The target was the ribonuclease P protein component from Micrococcales.

Target sequence: MVVVQMRTHSMTDPGPTRVGFVVSKAVGDAVTRNRVKRILRHAVAARLSQIGEGQDIVIRALPSASHGVSTTGSRRLRAEVDTLLDRVCESSPSRPSPLVSR

Starting antibody Fv, numbered sequentially along each chain: VH: QVQLQESGPGLVAPSQSLSITCTVSGFSLTDYFVNWVRQPPGKGLEWLGMINNDGTTSYNSALKSRLSISKDNSKSQVFLKMNSLHTDDTARYYCAREKDDTLDYWGQGTTVTVSS VL: DIVLTQSPASLSASVGETVTITCRASGNIDNELAWYQQKQGKSPQLLVYYNFILGDGVPSRFSGSGSGTQYSLKINSLQPDDFGSYYCQHSEDNSLTFGGGTKLEIK

Structure prediction before any mutation:
């Protein structure tokens, strides 16, 4: 239902992480798209601290994300986002560890 | 490999109709939207309209009464028709594929000159 | 429909300089803005979508910023190949709108 991509900022001064939620007309009408966007925002908000700073993340909804507006579909959509974020965070070790944590 | 190619008449007289064909390859018209955009000589880009994957159309409100967009999925072709041409309709006409609310692949465009 | 106003209409700059062009929307568009580059005699090409996400193969010296109704495209360290016209774009359910364009010329 979604694709997740992450890129590390190439600058020497890492800025705050930016997240784009690309939910196009192919997903459905404005009501459907706004509902999909809300689900995606909530899923990412729960994970922002794990992602850290200096990243650009895009979450792109595929047309099948329109099924995510149901109760069952929204659980599957959220679970898919969590799985994809886990994979992207595992494959991107370039972010330095927090110096304050032990 | 995604490609779009426009084919049009070149020169058309005022008050006549314009027909342009966009032939696509490397993707299916059942999966993507296609847009028409024109550019008068030395001017900016003007959106004309679009046809979505299910055949529903939308048009630039200023031109809507003169425009018609259709397609043939089996031939991989999208069609633009514009009626009641004026010399102001002289432009380069593009078709472009829409993905994620943007136009990621464009044809090379075809120039249409409206002149007596 | 949303109206996009680009400024400046034209800009002269030298290779190696940094330039910024702007796009103002008539209403809040929530980062749903794309940027296109059109080199002389060529078709437009997508540079940036969703304000800050670079298209495939686009160099990192291009960057988008802004929010709400005010957006900018920044080009660091201009190269000879960067000269041409730039357009911003927004789309809604039944419409797609371009800005008026910014022509970037060699000084």
């Amino acid at each position: 239902m979604v694709v997740v991509q992450m890129r590390t900022h190439s600058m020497t001064d890492p800025g705050p992480t930016r997240v784009g939620f690309v939910v196009s007309k192919a997903v459905g009408d404005a009501v459907t798209r706004n509902r999909v966007k809300r689900i995606l925002r909530h899923a990412v908000a729960a994970r922002l601290s794990q992602i850290g700073e200096g990243q650009d993340i895009v979450i792109r909804a595929l047309p099948s994300a329109s099924h995510g507006v149901s109760t069952t579909g929204s659980r599957r959509l959220r679970a898919e986002v969590d799985t994809l974020l886990d994979r992207v965070c595992e494959s991107s070790p370039s972010r330095p560890s927090p110096l304050v944590s032990r | 490999q995604v490609q779009l190619q426009e084919s049009g008449p070149g020169l058309v007289a005022p008050s006549q109709s314009l027909s342009i064909t966009c032939t696509v390859s490397g993707f299916s018209l059942t999966d993507y939207f296609v847009n028409w955009v024109r550019q008068p000589p030395g001017k900016g880009l003007e959106w004309l309209g679009m046809i979505n994957n299910d055949g529903t159309t939308s048009y630039n409100s200023a031109l809507k009464s003169r425009l018609s967009i259709s397609k043939d999925n089996s031939k991989s072709q999208v069609f633009l028709k514009m009626n009641s041409l004026h010399t102001d309709d002289t432009a380069r006409y593009y078709c472009a594929r829409e993905k994620d609310d943007t136009l990621d692949y464009w044809g090379q465009g075809t120039t249409v000159t409206v002149s007596s | 429909d949303i109206v996009l106003t680009q400024s400046p209409a034209s800009l002269s700059a030298s290779v190696g300089e940094t330039v910024t062009i702007t796009c103002r929307a008539s209403g809040n568009i929530d980062n749903e803005l794309a940027w296109y580059q059109q080199k002389q005699g060529k078709s437009p090409q997508l540079l940036v979508y969703y304000n800050f996400i670079l298209g495939d193969g686009v160099p990192s010296r291009f960057s988008g910023s802004g929010s709400g109704t005010q957006y900018s495209l920044k080009i660091n360290s201009l190269q000879p190949d960067d000269f041409g016209s730039y357009y911003c774009q927004h789309s809604e359910d039944n419409s797609l709108t371009f800005g008026g364009g910014t022509k970037l010329e060699i000084k």

All structures and outcomes here were computed, and none was measured.

The first mutant combined heavy-chain Asp100Phe with light-chain Ser91Asn. Asp100 had rested against target Val22 and formed a salt bridge with target Arg60, while Ser91 hydrogen-bonded to target Lys25. The pair was disfavored by the calculation relative to the starting design. Asn91 kept the hydrogen bond and Phe100 still touched Val22 and Arg60, so the lost salt bridge was the likeliest cost.

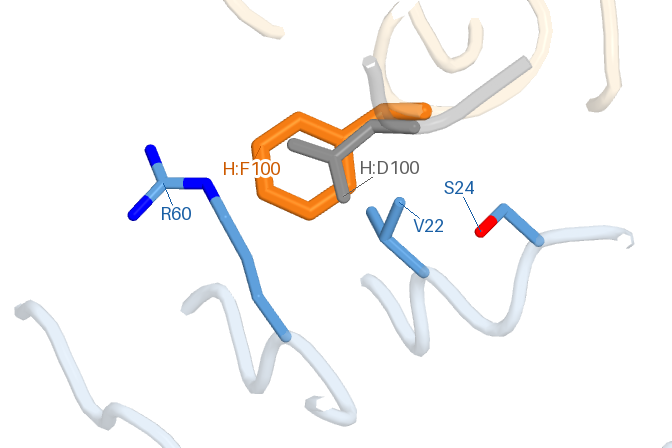
Heavy-chain Asp100Phe is shown with the old side chain in gray, the new one in orange, and target Val22, Ser24 and Arg60 in blue. Throughout, dashed lines are the polar contacts of just the one model drawn; some don't hold up in repeat predictions, and the text doesn't count them.

Light-chain Tyr49Phe/Ile53Arg changed a framework tyrosine that hydrogen-bonded to target Arg60 and a CDR-L2 isoleucine that lay against target Val58. Predicted affinity decreased, and the starting design remained the running best. The complex could not be modelled reliably, leaving no contacts to explain the result.

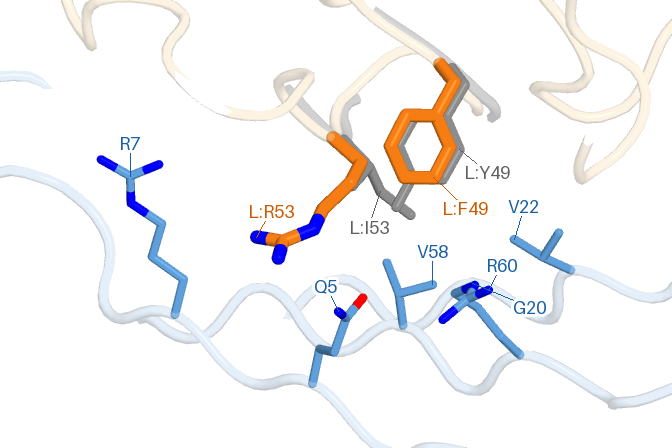
Light-chain Tyr49Phe/Ile53Arg is shown with target Gln5, Arg7, Val58 and Arg60.

In CDR-H3, heavy-chain Lys99Leu/Asp100Tyr replaced a lysine with no consistent target contact and the aspartate paired with target Arg60. This mutant underperformed in silico. No dependable binding geometry emerged, although tyrosine could not have supplied the negative charge for that pairing.

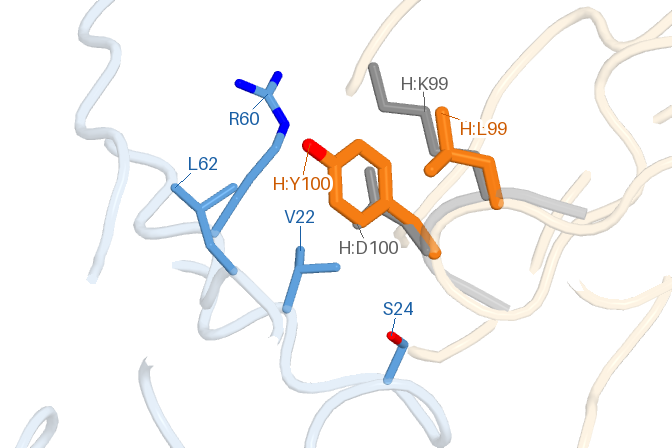
Heavy-chain Lys99Leu/Asp100Tyr appears with target Val22, Ser24, Arg60 and Leu62.

Light-chain Phe52Trp enlarged a CDR-L2 ring that sat against target Arg18 and Asp56. The mutant was predicted to bind much more tightly and became the running best. Trp52 kept both neighbors and also reached target Val19, Gly20 and Val58, suggesting that the broader indole covered the target's strands better. Elsewhere, light-chain Asp93 gained a hydrogen bond to the backbone of target Ala30. The improvement came despite the loss of polar links from heavy-chain Asp101 and light-chain Ser91 to target Lys25, and from light-chain Gly64 to target Arg18.

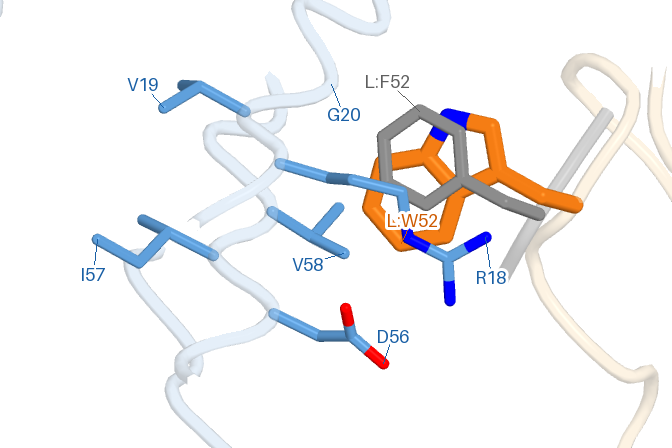
Light-chain Phe52Trp is shown with target Arg18, Val19, Gly20, Asp56 and Val58.

On that background, light-chain Asn51Ser/Ile53Trp altered the flanking residues. Asn51 had no persistent target contact, and Ile53 touched target Val58. Predicted affinity increased, and both substitutions were carried forward. Ser51 made no regular contact either, but Trp53 spread across target Gln5, Met6, Arg7, Asp56, Ile57 and Val58. This wider coverage probably drove the gain, though the substitutions were not tested apart. Among other shifts, heavy-chain Asp101 regained its salt bridge to target Lys25, and light-chain Tyr49 met target Val22 while losing its hydrogen bond to target Arg60.

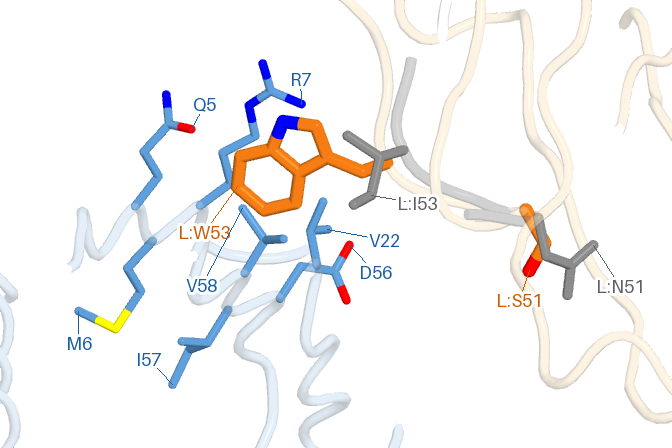
Light-chain Asn51Ser/Ile53Trp appears with target Gln5, Met6, Arg7, Asp56, Ile57 and Val58.

Light-chain Trp53Asp then put a small acid in place of the indole spanning those strands. The calculation strongly disfavored it. Asp53 formed a salt bridge with target Arg7 and still touched target Val58, but the rest of its packing disappeared, and light-chain Asp56 lost its own bridge to Arg7. Trading one charge pair for another apparently did little to replace a broad aromatic surface.

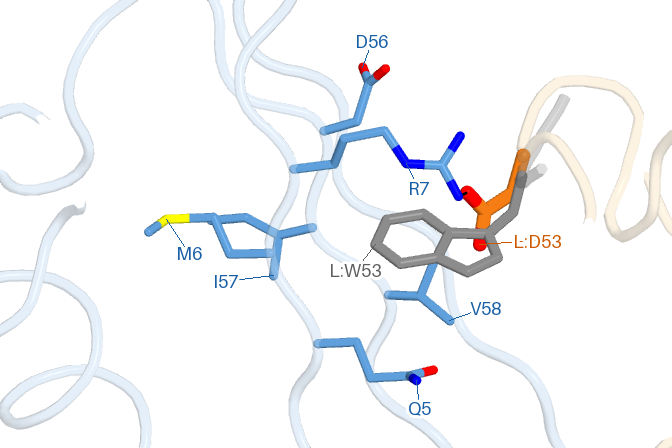
Light-chain Trp53Asp is shown with target Gln5, Met6, Arg7 and Val58.

Light-chain Tyr49Phe, now made alone, removed the hydroxyl from a ring lying against target Val22 and Arg60. It was predicted to be tolerated, with too little change to displace the running best. Phe49 kept both contacts, so the hydroxyl seemed dispensable. This cast suspicion on Ile53Arg in the earlier pair, although the background had since changed.

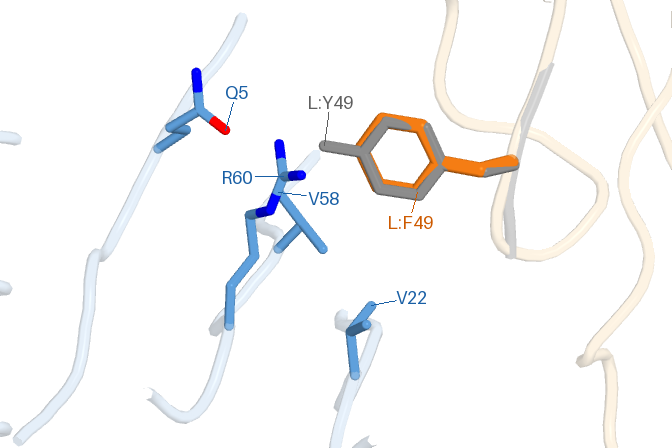
Light-chain Tyr49Phe appears with target Gln5, Val22, Val58 and Arg60.

The next mutant joined heavy-chain Phe33Met in CDR-H1 to light-chain Tyr50Phe in CDR-L2. Phe33 had contacted target Lys25 and Ala26, and Tyr50 had lain along target Gly20, Phe21 and Val22. The mutant was predicted to bind more weakly than the running best. Met33 retained both partners, whereas Phe50 lost Phe21. The tyrosine hydroxyl may have extended the ring's reach, but a cost from the more flexible methionine could not be excluded.

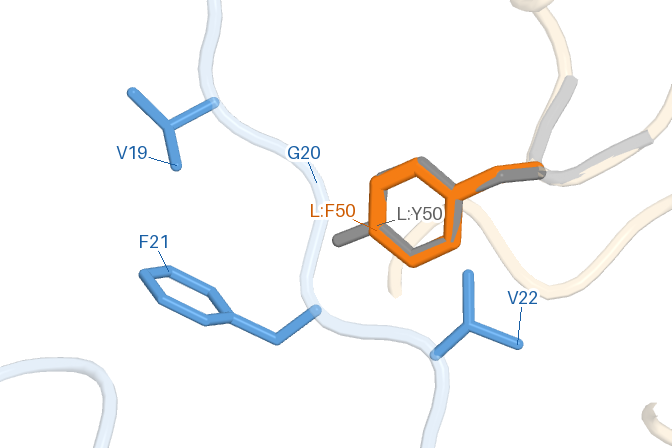
Light-chain Tyr50Phe is shown with target Val19, Gly20, Phe21 and Val22.

Light-chain Tyr49Arg introduced a positive charge where the ring had met target Val22 and Arg60. The substitution was predicted to be damaging. Arg49 hydrogen-bonded to target Gln5 but gave up the earlier packing and came close to Arg60. Repulsion between the two arginines plausibly outweighed the new bond.

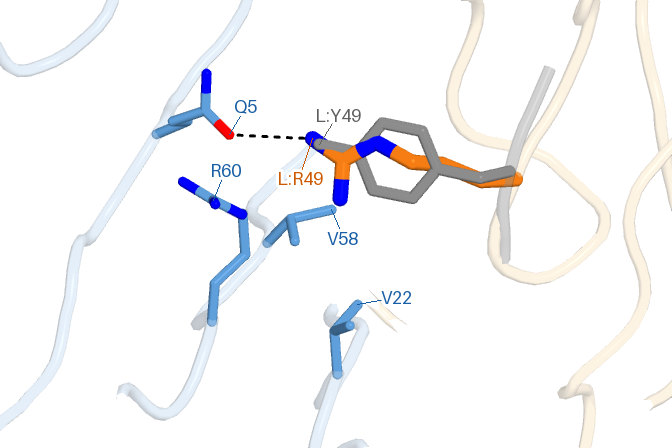
Light-chain Tyr49Arg appears with target Gln5, Val22, Val58 and Arg60.

Heavy-chain Asp100Glu and light-chain Glu32Leu together changed two acids, the first paired with target Arg60 and the second, in CDR-L1, with target Lys37. The combination underperformed the running best in silico. Glu100 preserved its salt bridge, while Leu32 only grazed Lys37. Losing the charge partner of that helical lysine was the more evident explanation, though the longer acid at position 100 might also have mattered.

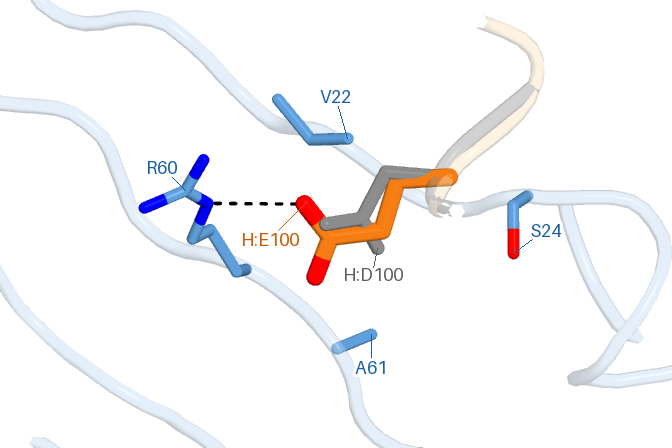
Heavy-chain Asp100Glu is shown with target Val22, Ser24, Arg60 and Ala61.

Light-chain Trp52Lys replaced the indole covering target Arg18, Val19, Gly20 and Asp56. Predicted affinity decreased sharply, and the binder could not be placed on the target with confidence. On chemical grounds alone, a flexible, positively charged chain seemed a poor substitute for a flat ring beside Arg18.

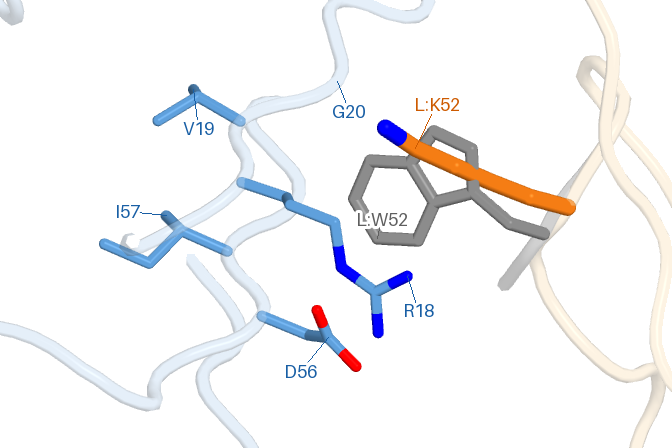
Light-chain Trp52Lys appears with target Arg18, Val19, Gly20 and Asp56.

Light-chain Leu54Ile altered a CDR-L2 residue whose backbone hydrogen-bonded to target Arg7. Predicted affinity was essentially unchanged, and leucine was kept. Ile54 made the same bond, as was reasonable for an interaction that did not use the side chain.

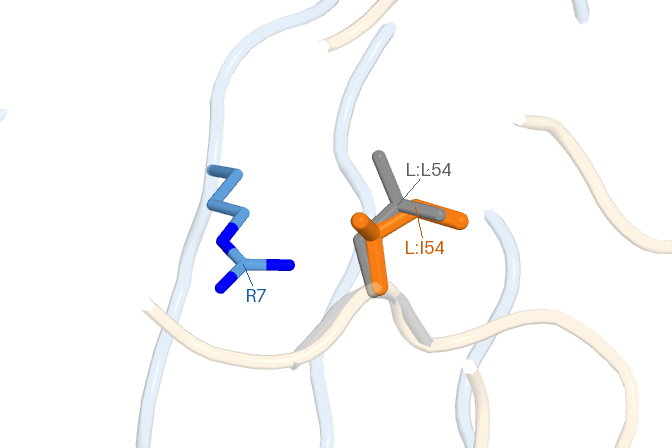
Light-chain Leu54Ile is shown with target Arg7.

In light-chain Tyr50Leu/Asp56Gly, the outgoing residues were the ring along target Gly20, Phe21 and Val22 and the acid paired with target Arg7. The calculation disfavored this mutant. Leu50 held Gly20 and Val22 and reached target Val58 but lost Phe21, while Gly56 made no lasting contact. Light-chain Trp52 also lost touch with Gly20. Either the altered packing or the missing salt bridge could have been responsible.

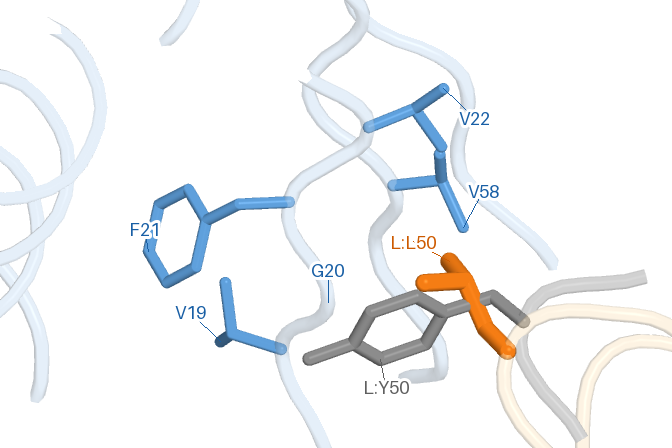
Light-chain Tyr50Leu appears with target Gly20, Phe21, Val22 and Val58.

Light-chain Asp93Thr exchanged a CDR-L3 acid, salt-bridged to target Arg33, for a neutral polar residue. It performed about as well as the running best in silico and was not adopted. Thr93 hydrogen-bonded to Arg33, suggesting that an uncharged partner was enough for this arginine.

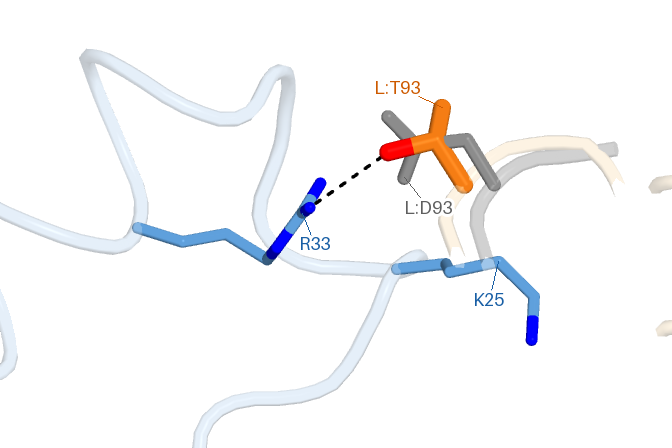
Light-chain Asp93Thr is shown with target Lys25 and Arg33.

Heavy-chain Asp100Gln was combined with light-chain Tyr50Ile, changing the partner of target Arg60 and the ring over target Gly20, Phe21 and Val22. This mutant was predicted to bind far more weakly. Gln100 touched Val22 and Arg60 without a salt bridge, and Ile50 met only Gly20 and target Val58. Light-chain Trp53 also lost contact with target Met6. The losses of charge pairing and strand coverage probably compounded each other.

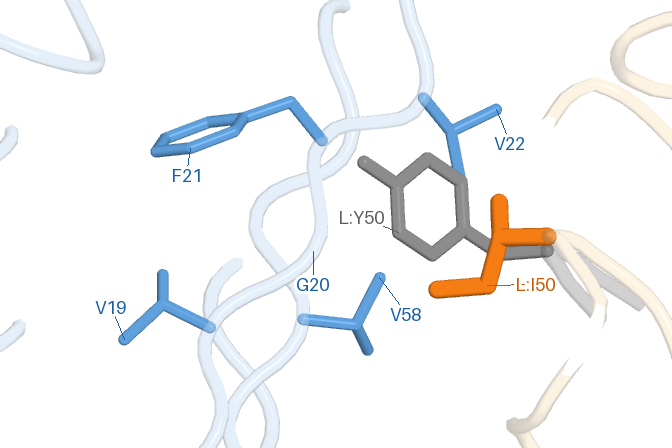
Light-chain Tyr50Ile appears with target Gly20, Phe21, Val22 and Val58.

Light-chain Tyr49Leu placed a smaller, nonaromatic side chain where tyrosine leaned on target Val22 and Arg60. The calculation showed no clear preference, so the running best stood. Leu49 only brushed those residues, and heavy-chain Lys99 no longer sat near the like charge of Arg60. Taken with the phenylalanine and arginine results, this suggested that avoiding positive charge at position 49 mattered more than keeping a ring.

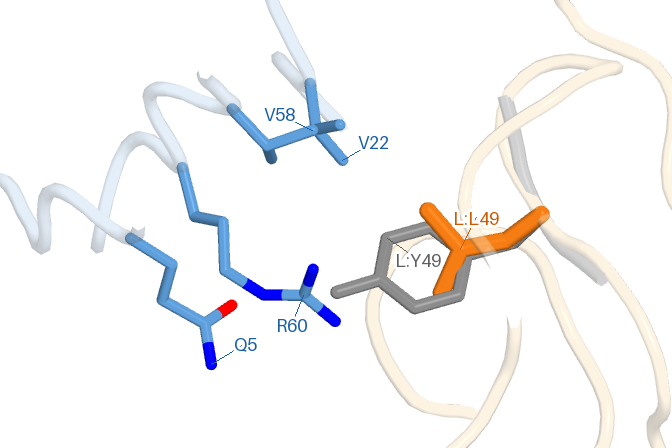
Light-chain Tyr49Leu is shown with target Gln5, Val22, Val58 and Arg60.

Light-chain Gly55Ala added a methyl group to a CDR-L2 residue in marginal contact with target Arg7. The substitution was predicted to be tolerated but offered no advantage and was left out. Ala55 had no stable target contact, consistent with a position at the margin of the interface.

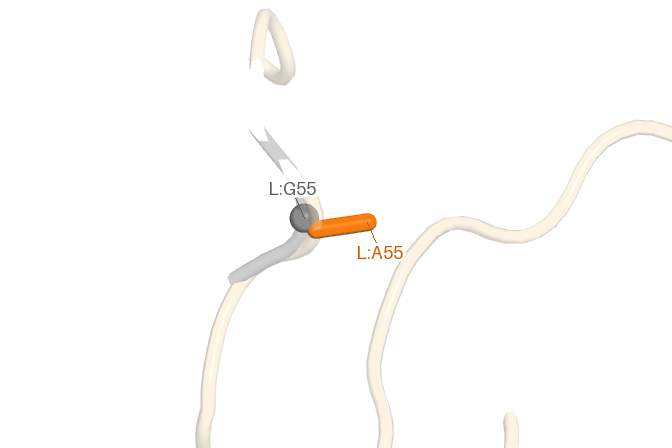
Light-chain Gly55Ala is shown with no target residue near enough to draw.

Light-chain Trp53Ile/Ser91Asp changed the indole that spanned target Gln5 to Arg7 and Asp56 to Val58, along with the CDR-L3 serine hydrogen-bonded to target Lys25. The pair was predicted to be severely damaging. Asp91 gained a salt bridge to Lys25, but Ile53 touched only Val58, and light-chain Leu54 lost its backbone bond to Arg7. Shrinking position 53 was the probable cause, in agreement with Trp53Asp, while the effect of Asp91 alone remained unknown.

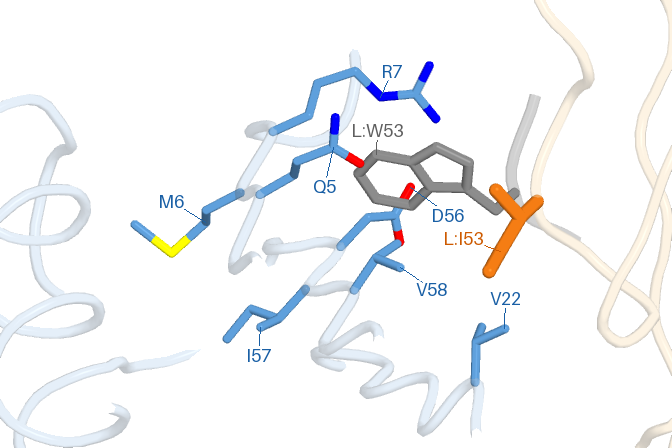
Light-chain Trp53Ile appears with target Gln5, Met6, Arg7, Asp56, Ile57 and Val58.

The best design overall carried light-chain Asn51Ser/Phe52Trp/Ile53Trp with an unchanged heavy chain. Its interface was modelled with confidence, and it was predicted to bind much more tightly than the starting design.

Final sequence: VH: QVQLQESGPGLVAPSQSLSITCTVSGFSLTDYFVNWVRQPPGKGLEWLGMINNDGTTSYNSALKSRLSISKDNSKSQVFLKMNSLHTDDTARYYCAREKDDTLDYWGQGTTVTVSS VL: DIVLTQSPASLSASVGETVTITCRASGNIDNELAWYQQKQGKSPQLLVYYSWWLGDGVPSRFSGSGSGTQYSLKINSLQPDDFGSYYCQHSEDNSLTFGGGTKLEIK

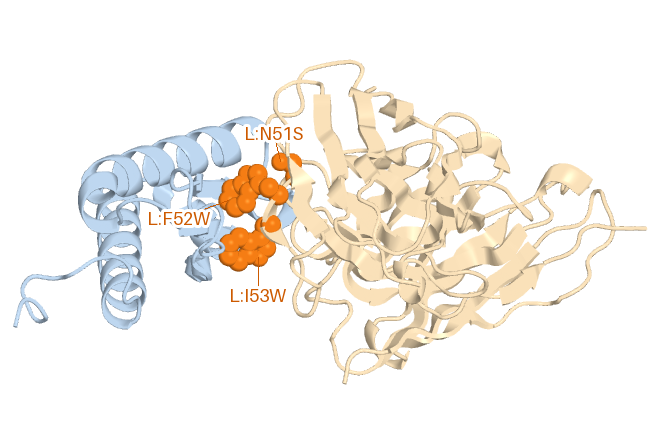
The whole final complex is shown with the target in pale blue, the binder in pale orange, and the side chains of light-chain Asn51Ser/Phe52Trp/Ile53Trp as orange spheres.

Above all, the predictions favored broad aromatic side chains in CDR-L2 laid across the target's strands. Light-chain Trp52 covered target Arg18 to Gly20, and light-chain Trp53 covered target Gln5 to Arg7 and Asp56 to Val58. Light-chain Tyr50 seemed to complete that surface at target Gly20 to Val22, though it was only ever changed alongside another residue.

Around this patch, the favored designs kept acids opposite the target's basic residues: heavy-chain Asp100 at Arg60, heavy-chain Glu98 and Asp101 at Lys25, light-chain Glu32 at Lys37, and light-chain Asp56 at Arg7. Support for these came from modelled contacts and paired substitutions, so their individual worth was less certain. There was room for phenylalanine or leucine at light-chain position 49 and for modest changes at light-chain positions 54, 55 and 93. The predictions argued against replacing either tryptophan with a smaller or charged residue, stripping away the acids facing target Arg60, Lys37 or Arg7, and adding positive charge beside target Arg60.